The starting design was a helical minibinder of 71 residues, modelled against bacterial ribosome-binding factor A with its third helix supplying most of the interface.

Target sequence: METTRQNKISRLLQKELSEIFLLQTKAMPGILISVSAVRISPDMSIARVYLSVFPSEKAEEMVKNINENMKSIRFELGTRVRHQLRIIPELKFFVDDSLDYIEKIDSLLK

Starting design: HSEREMYARARKALRTVLAELEEFPDSAMLLELTKEYAREFIADPESASIETLLEFIYFALRAIRIVRKNQ

Structure prediction before any mutation:
């Protein structure tokens, strides 16, 4: 199966960013953050990172704060992946509020 | 449906979600925290609203999908 370079890098970033956010949420009791997806521009200049936040009422504030600290997060990401990537993209974070699991939840509640 | 019945259904759904979470290795740190929340909600579902329980279930199902996709 052929895998594009972009897909391979997206999976690496998703994994490493998930670990970074998990360490940060240990300092913020009551909040969970998950990296739902990473989409990289073709020239690798920017990575769009979609975050799921529980509880959802805190999602916009958390993502705003994360964007304000992007450079620090990118620096930590760089130390984790420097042997695999020559260029670390800029990061931009978004709330993921998709409803793609609503059918499964309905099934579990029957 | 009564509120009591909805909490019983939510507890059942939470047990199913916890069972899926427990199929993954503990090295998935996101899932470790998610399991802790699931166990607490199962023990006392009325500590949260039905809406909060459903939001947690949505979050947990996405976390499971992420881990499966990365395996």
């Amino acid at each position: 199966m052929e895998t594009t370079r972009q897909n391979k890098i997206s999976r690496l970033l998703q994994k490493e960013l998930s670990e970074i956010f998990l360490l940060q949420t240990k300092a913020m009791p009551g909040i969970l953050i998950s990296v739902s997806a990473v989409r990289i521009s073709p020239d690798m200049s920017i990575a769009r990172v979609y975050l799921s936040v529980f509880p959802s009422e805190k999602a916009e504030e958390m993502v705003k704060n994360i964007n304000e600290n992007m450079k620090s997060i990118r620096f930590e990401l760089g130390t984790r992946v420097r042997h695999q990537l020559r260029i670390i993209p800029e990061l931009k974070f978004f709330v993921d509020d998709s409803l793609d699991y609503i059918e499964k939840i309905d099934s579990l509640l029957k | 449906h009564s509120e009591r019945e909805m909490y019983a259904r939510a507890r059942k759904a939470l047990r199913t979600v916890l069972a899926e979470l427990e199929e993954f290795p503990d090295s998935a740190m996101l899932l470790e925290l998610t399991k802790e929340y699931a166990r607490e909600f199962i023990a006392d579902p009325e500590s949260a609203s039905i809406e909060t329980l459903l939001e947690f279930i949505y979050f947990a199902l996405r976390a499971i999908r992420i881990v499966r996709k990365n395996q």

On one side, binder Y37, F41, T52, E55 and F56 gathered around target F54, while binder F59 lay across the neighbouring strands and binder M29, L30 and L33 reached toward target L22, L32 and S34. On the other, helices 1 and 3 of the binder met the target's C-terminal helix along Y101, K104, I105, L108 and L109. Between these areas, binder R62 and R65 faced an acidic target loop containing D96 and D100. All structures here, and all verdicts on whether binding rose, fell or held, came from computation rather than measurement.

The Y37V substitution, in helix 2, was predicted to be harmless. The tyrosine had hydrogen-bonded to the backbone of target G30 and rested against G30, L32 and F54, whereas valine only grazed L32. Those contacts were apparently dispensable, perhaps because other binder residues still covered the patch. The starting sequence remained the working design, the one to which each new mutant was compared.

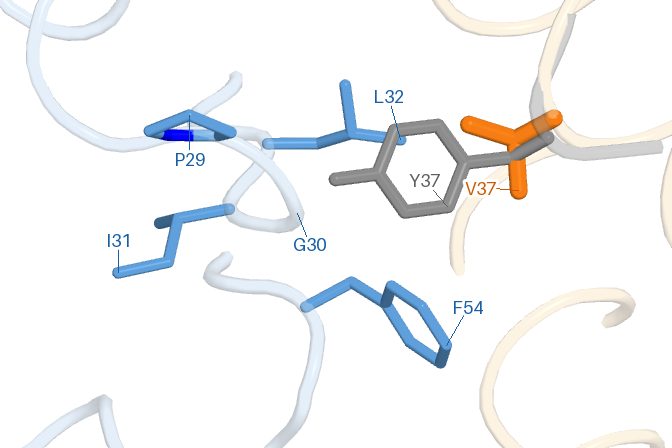
Y37V beside target G30, L32 and F54, with the old side chain in gray, the new one in orange and target residues in blue. Only one of the repeated predictions is pictured each time, with dashes for its possible hydrogen bonds; only those that persist from model to model count as bonds in the text.

R65D, in helix 3, left predicted binding about where it was and was not kept. Reversing the charge removed the salt bridge to target D100, but aspartate still touched and hydrogen-bonded to target Y101. Nearby, binder R62 lost its hydrogen bonds to target S52 and the S98 backbone, while binder Y58 gained contact with S98. The D100 salt bridge seemed to matter little.

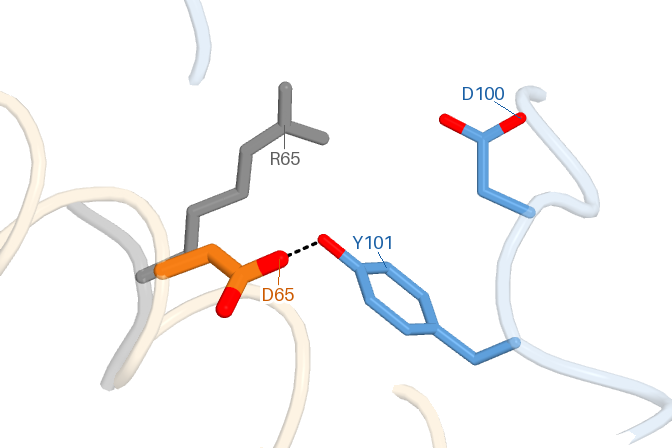
R65D shown with target D100 and Y101.

The I66Y mutant scored about level with the working design. Near the end of helix 3, isoleucine had sat against target S36 on a strand. The larger tyrosine met target Q14 on a helix instead, and binder R62 lost its hydrogen bond to target S52. There appeared to be room for a ring here but no net benefit, and isoleucine stayed.

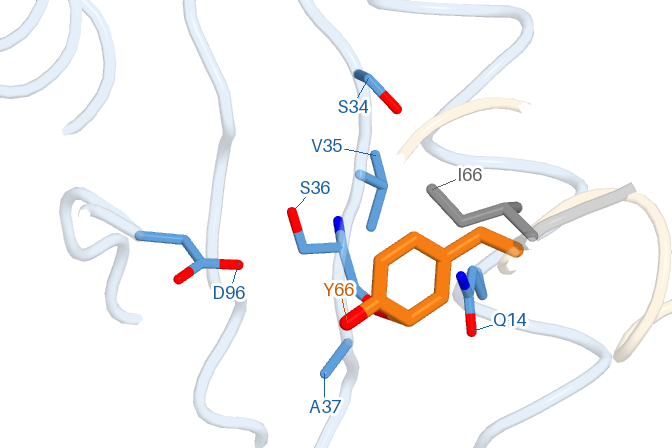
I66Y among target Q14, S34, S36 and D96.

With R65M, predicted binding was essentially unchanged. Methionine lay against target Y101, as the arginine had, but made neither the hydrogen bond to that tyrosine nor the salt bridge to target D100. Binder R62 also let go of the target S98 backbone. A nonpolar contact with Y101 therefore seemed to serve about as well as the polar arrangement, and the working design kept R65.

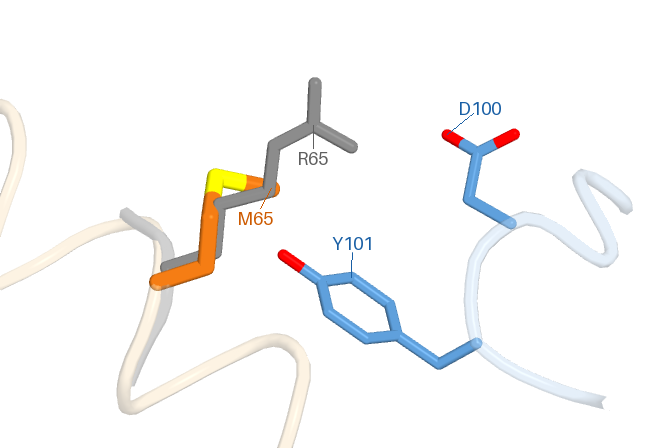
R65M next to target D100 and Y101.

E55D, early in helix 3, was predicted to improve binding. Glutamate had touched target F54 and hydrogen-bonded to target S56. Aspartate preserved both interactions, settled against S56 and added a hydrogen bond to its backbone. Since the charge was the same, the likely advantage was length: a side chain shorter by a methylene could hold its carboxylate in better register with this loop, with less flexibility to lose. This mutant became the working design.

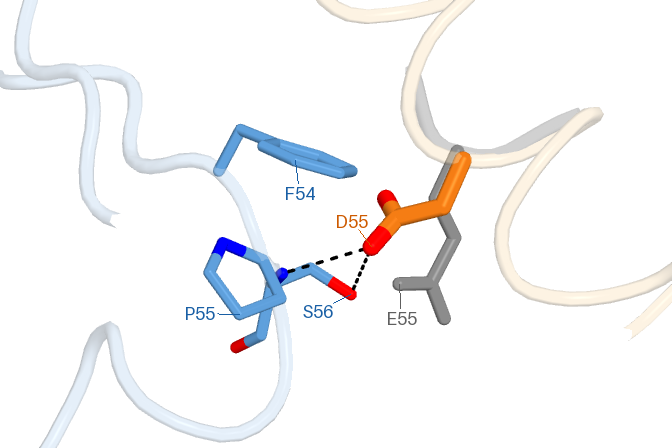
E55D at the target loop containing F54, P55 and S56.

R62E, also in helix 3, gave a poorer predicted binder and was set aside. Arginine had formed a salt bridge with target D96 and hydrogen bonds to S98 and the backbones of both residues. Glutamate kept the contact with target Y101 but placed a negative charge beside D96, a plausible source of repulsion. Binder L61 also lost target K104, and binder R65 lost its salt bridge to D100 and its packing against Y101. A new hydrogen bond from binder R9 to the target L109 backbone did not make up the difference.

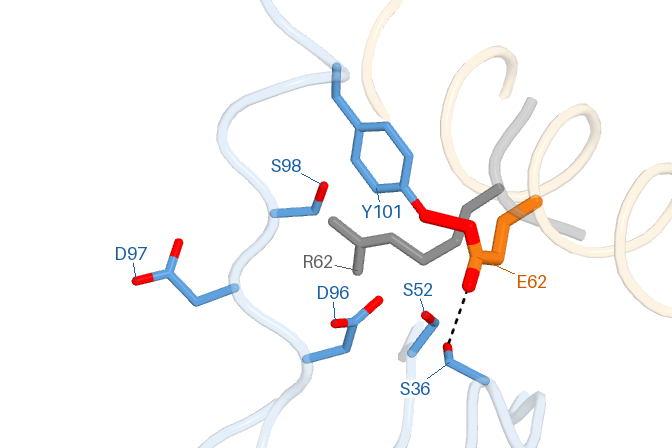
R62E with target D96, S98 and Y101.

R65E was predicted to be neutral, and the working design stood. Glutamate stayed against target Y101 and hydrogen-bonded to it, while the salt bridge to target D100 disappeared, as did the bond from binder R62 to the target S98 backbone. As with aspartate and methionine, position 65 showed no evident need for a positive charge.

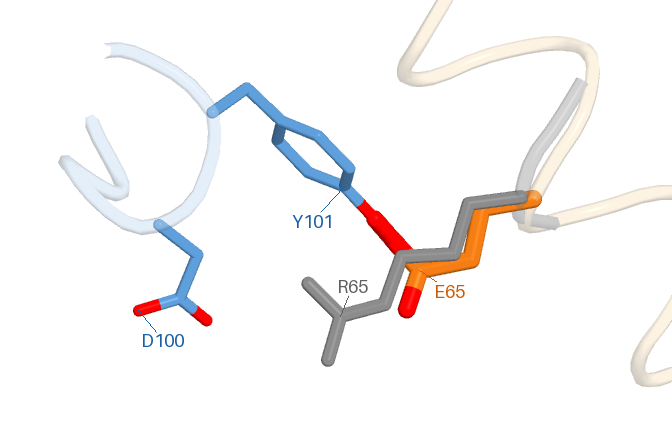
R65E alongside target D100 and Y101.

The R62N mutant scored neither clearly above nor below the working design and was not adopted. Asparagine gave up the arginine's interactions with target D96, S98 and Y101 and hydrogen-bonded to S36 and S52 on the target's strands. Binder R65 lost its salt bridge to target D100, and binder L30 replaced L33 against target L22. Set beside R62E, this suggested that the trouble there had been the negative charge more than the missing arginine, although asparagine's new bonds may also have compensated.

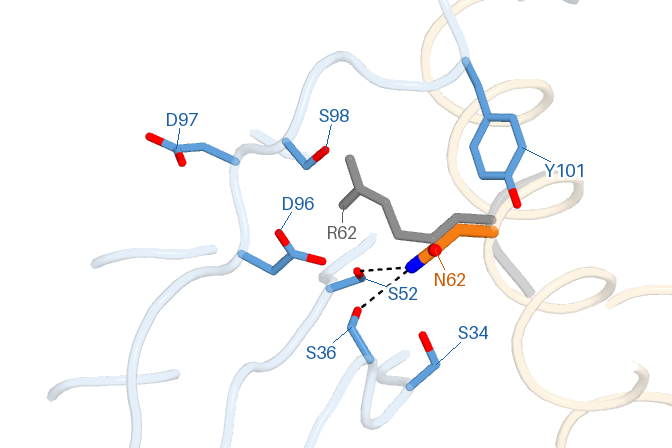
R62N among target S36, S52, D96, S98 and Y101.

In helix 1, R9N made no appreciable difference to predicted binding. Asparagine maintained the arginine's contact with target L109 and added a hydrogen bond to its backbone. A bond so near the end of the target chain probably competes with water, which could explain why it brought no gain. R9 was retained.

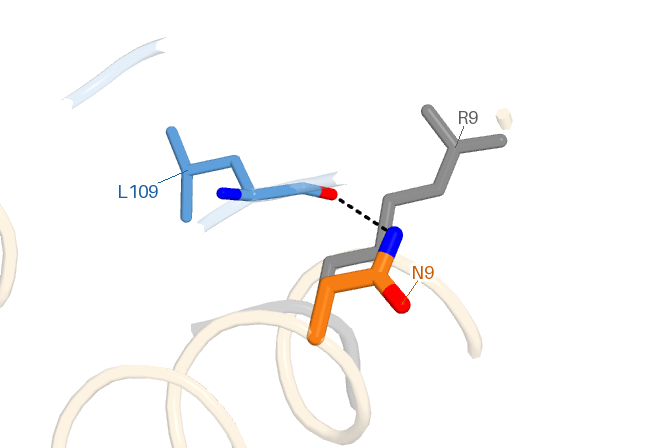
R9N beside target L109.

Y58K, in the middle of helix 3, was predicted to strengthen binding. In the working design, tyrosine had hydrogen-bonded to the backbone of target S98 and leaned on Y101 and I105, whereas lysine kept only the I105 contact. The contacts do not explain the gain. A positive charge might suit the generally acidic stretch of target nearby, but no salt bridge appeared. The substitution was carried forward, making the working design E55D+Y58K.

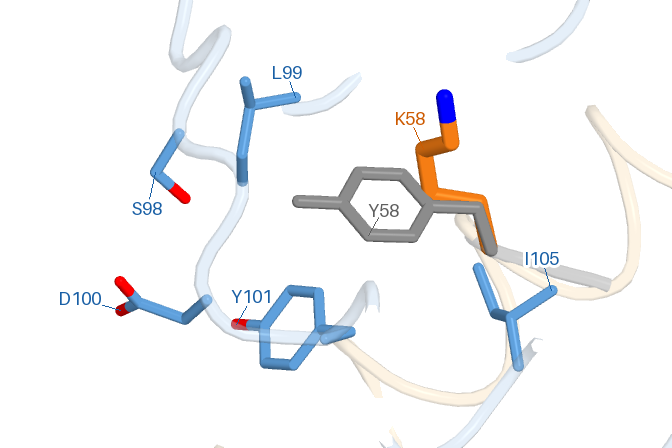
Y58K with target S98, D100, Y101 and I105.

Y37M was predicted to preserve binding. Methionine covered target G30, L32 and F54 as the tyrosine had, lacking only the hydrogen bond to the G30 backbone. Together with the valine mutant, it implied that neither the ring nor its hydroxyl was required at this position. The working design did not change.

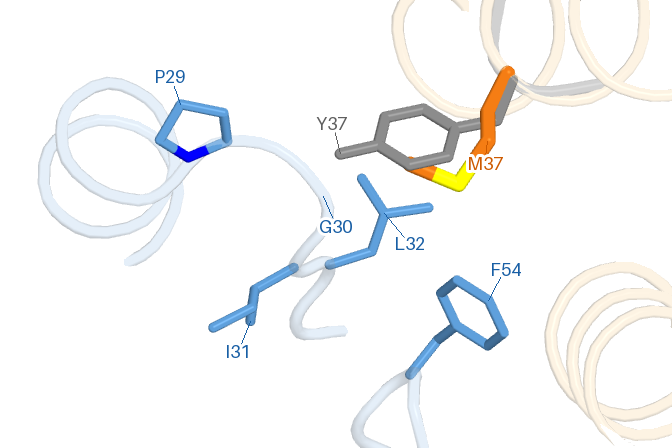
Y37M near target G30, L32 and F54.

F56R, in helix 3, was predicted to impair binding severely and was rejected. The phenylalanine had rested against target F54. With arginine, the binder could no longer be placed reliably on the target, so there were no new contacts to interpret. A reasonable inference is that the greasy patch around F54 could not accommodate a long, charged side chain in place of the ring.

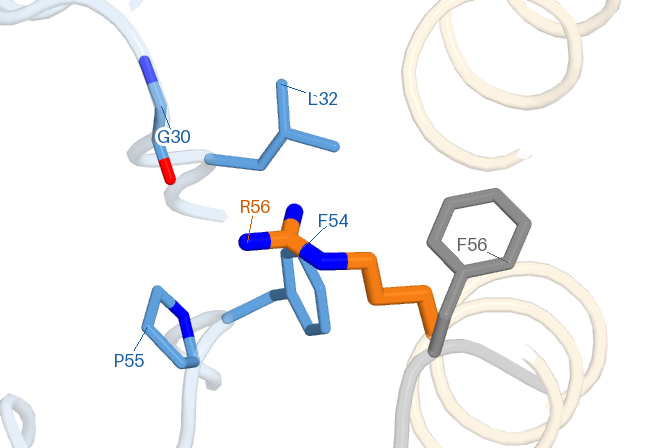
F56R laid onto the working design's pose, with target G30, L32, F54 and P55.

The F56D mutant scored far below the working design, which kept its phenylalanine. Replacing the ring that met target F54 with a small acid again left no trustworthy model of the complex. Because both signs of charge fared so badly, the likelier cause was the loss of a hydrophobic partner for F54, along with the cost of burying any charge there.

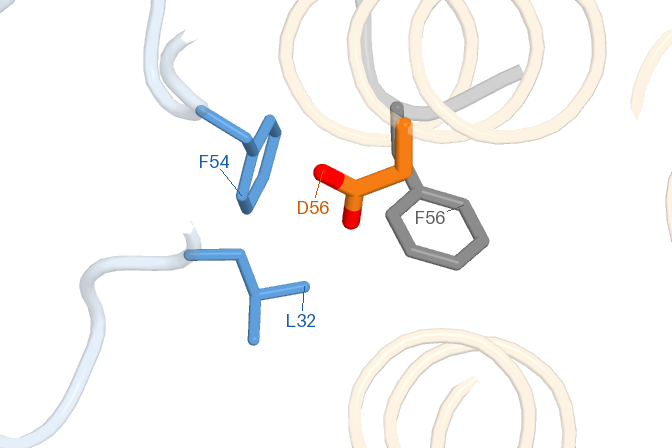
F56D superimposed on the working design's pose, with target L32 and F54.

R9F was predicted to weaken binding and was dropped. In the working design, this helix 1 arginine only brushed target L108 and L109. Phenylalanine made fuller contact with both, but binder L54 lost its hold on L109. The ring may have displaced a more useful contact, which would fit the harmless asparagine at this position having left L54 undisturbed.

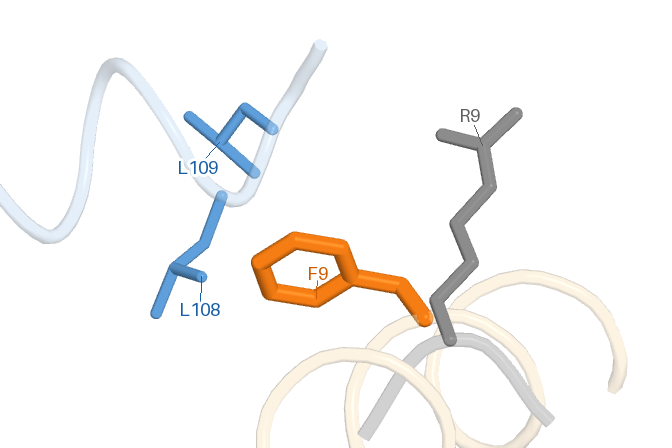
R9F next to target L108 and L109.

L30G, in the loop between helices 1 and 2, produced a far better predicted binder. Leucine had lain against target L22 and S34, while glycine made only glancing contact with S18 and L22. Its neighbours, however, found new partners: binder M29 moved from target L22 to Q14, and binder E32 came against target L22 and formed a salt bridge with K26. Removing the side chain, or giving the backbone glycine's freedom, probably let this segment fit the target helix better. The working design became L30G+E55D+Y58K.

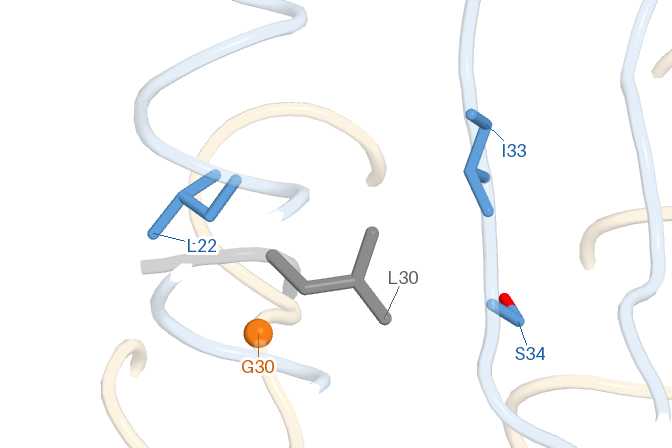
L30G with target L22, I33 and S34.

In the same loop, M29S was predicted to be harmful. Methionine had reached target Q14, but the short, polar serine found no lasting partner. Binder E32 lost contact with target L22, and farther away binder I57 and L61 lost target I105 and Y101, respectively. The methionine may thus have helped to seat the whole binder, and it was kept.

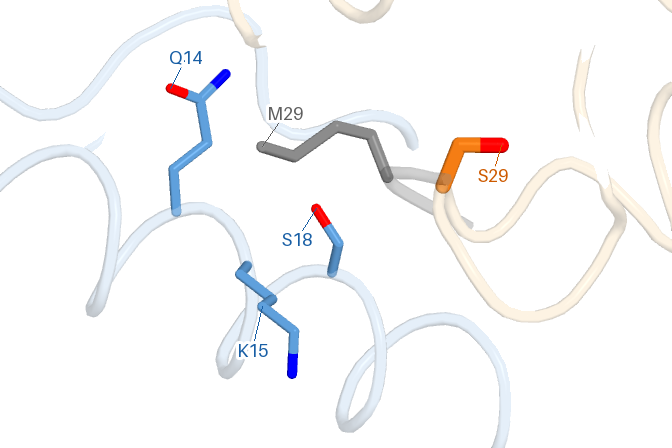
M29S near target Q14, K15 and S18.

D44N, in the loop between helices 2 and 3, scored on a par with the working design and was not carried forward. Neither aspartate nor asparagine made a persistent contact with the target, consistent with a position outside the interface. Binder M29 picked up a contact with target K15, to no evident effect.

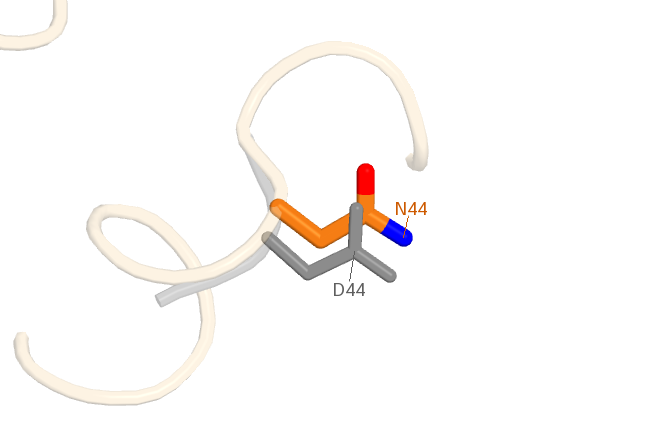
D44N on the binder, with no target residue close enough to be drawn.

The D55L mutant was a poorer predicted binder than the working design, so aspartate stayed in helix 3. Leucine still touched target F54 but lost the contact with S56, including the hydrogen bonds to its side chain and backbone. The order of aspartate, glutamate and leucine in hydrogen bonding to S56, from most complete to absent, suggested that these bonds were why aspartate outscored each of the others.

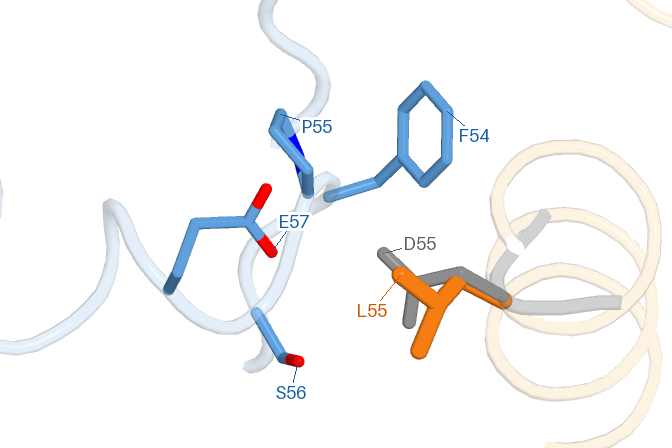
D55L beside target F54, P55, S56 and E57.

The best design of the series was L30G+E55D+Y58K, a far better predicted binder than the start, with a confidently modelled interface.

Final design: HSEREMYARARKALRTVLAELEEFPDSAMGLELTKEYAREFIADPESASIETLLDFIKFALRAIRIVRKNQ

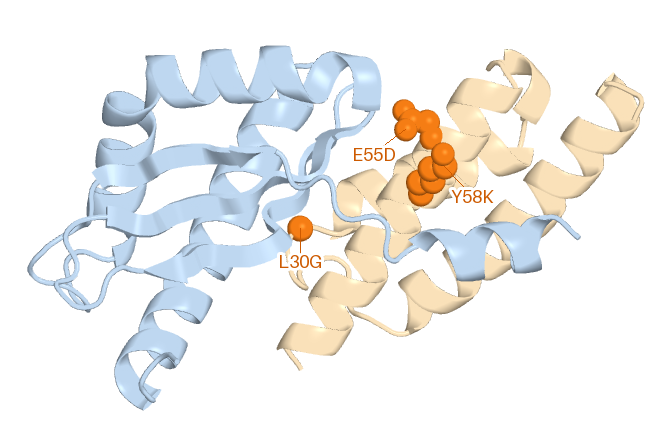
The whole final complex, with the target in pale blue, the binder in pale orange and the side chains that differ from the start as orange spheres.

Taken together, the predictions favoured a binder that covered target L32 and F54 with hydrophobic side chains and offered a well-placed polar partner to the adjacent S56. Binder position 56 was the most sensitive of those tested, with phenylalanine strongly preferred to either charge, and position 55 did best with a short hydrogen-bond acceptor, aspartate. Along the target helix running through Q14, L22 and K26, they favoured glycine at binder position 30 and a long methionine at 29, with E32 paired to K26. Lysine was preferred to tyrosine at 58, where it lay against target Y101 and I105 in the final model. Binder L33 and F59 also made broad contacts, and A13, T16, L54, I57 and L61 lined the target's C-terminal helix, but none of these was varied, so their importance rested on the model alone.

Binder positions 37, 44, 65 and 66 tolerated the substitutions tried, and 62 accepted arginine or neutral asparagine. The changes to avoid, by these predictions, were a charge at 56, an acid at 62 beside target D96, leucine in place of the aspartate at 55, a small polar residue at 29 and a bulky ring at 9.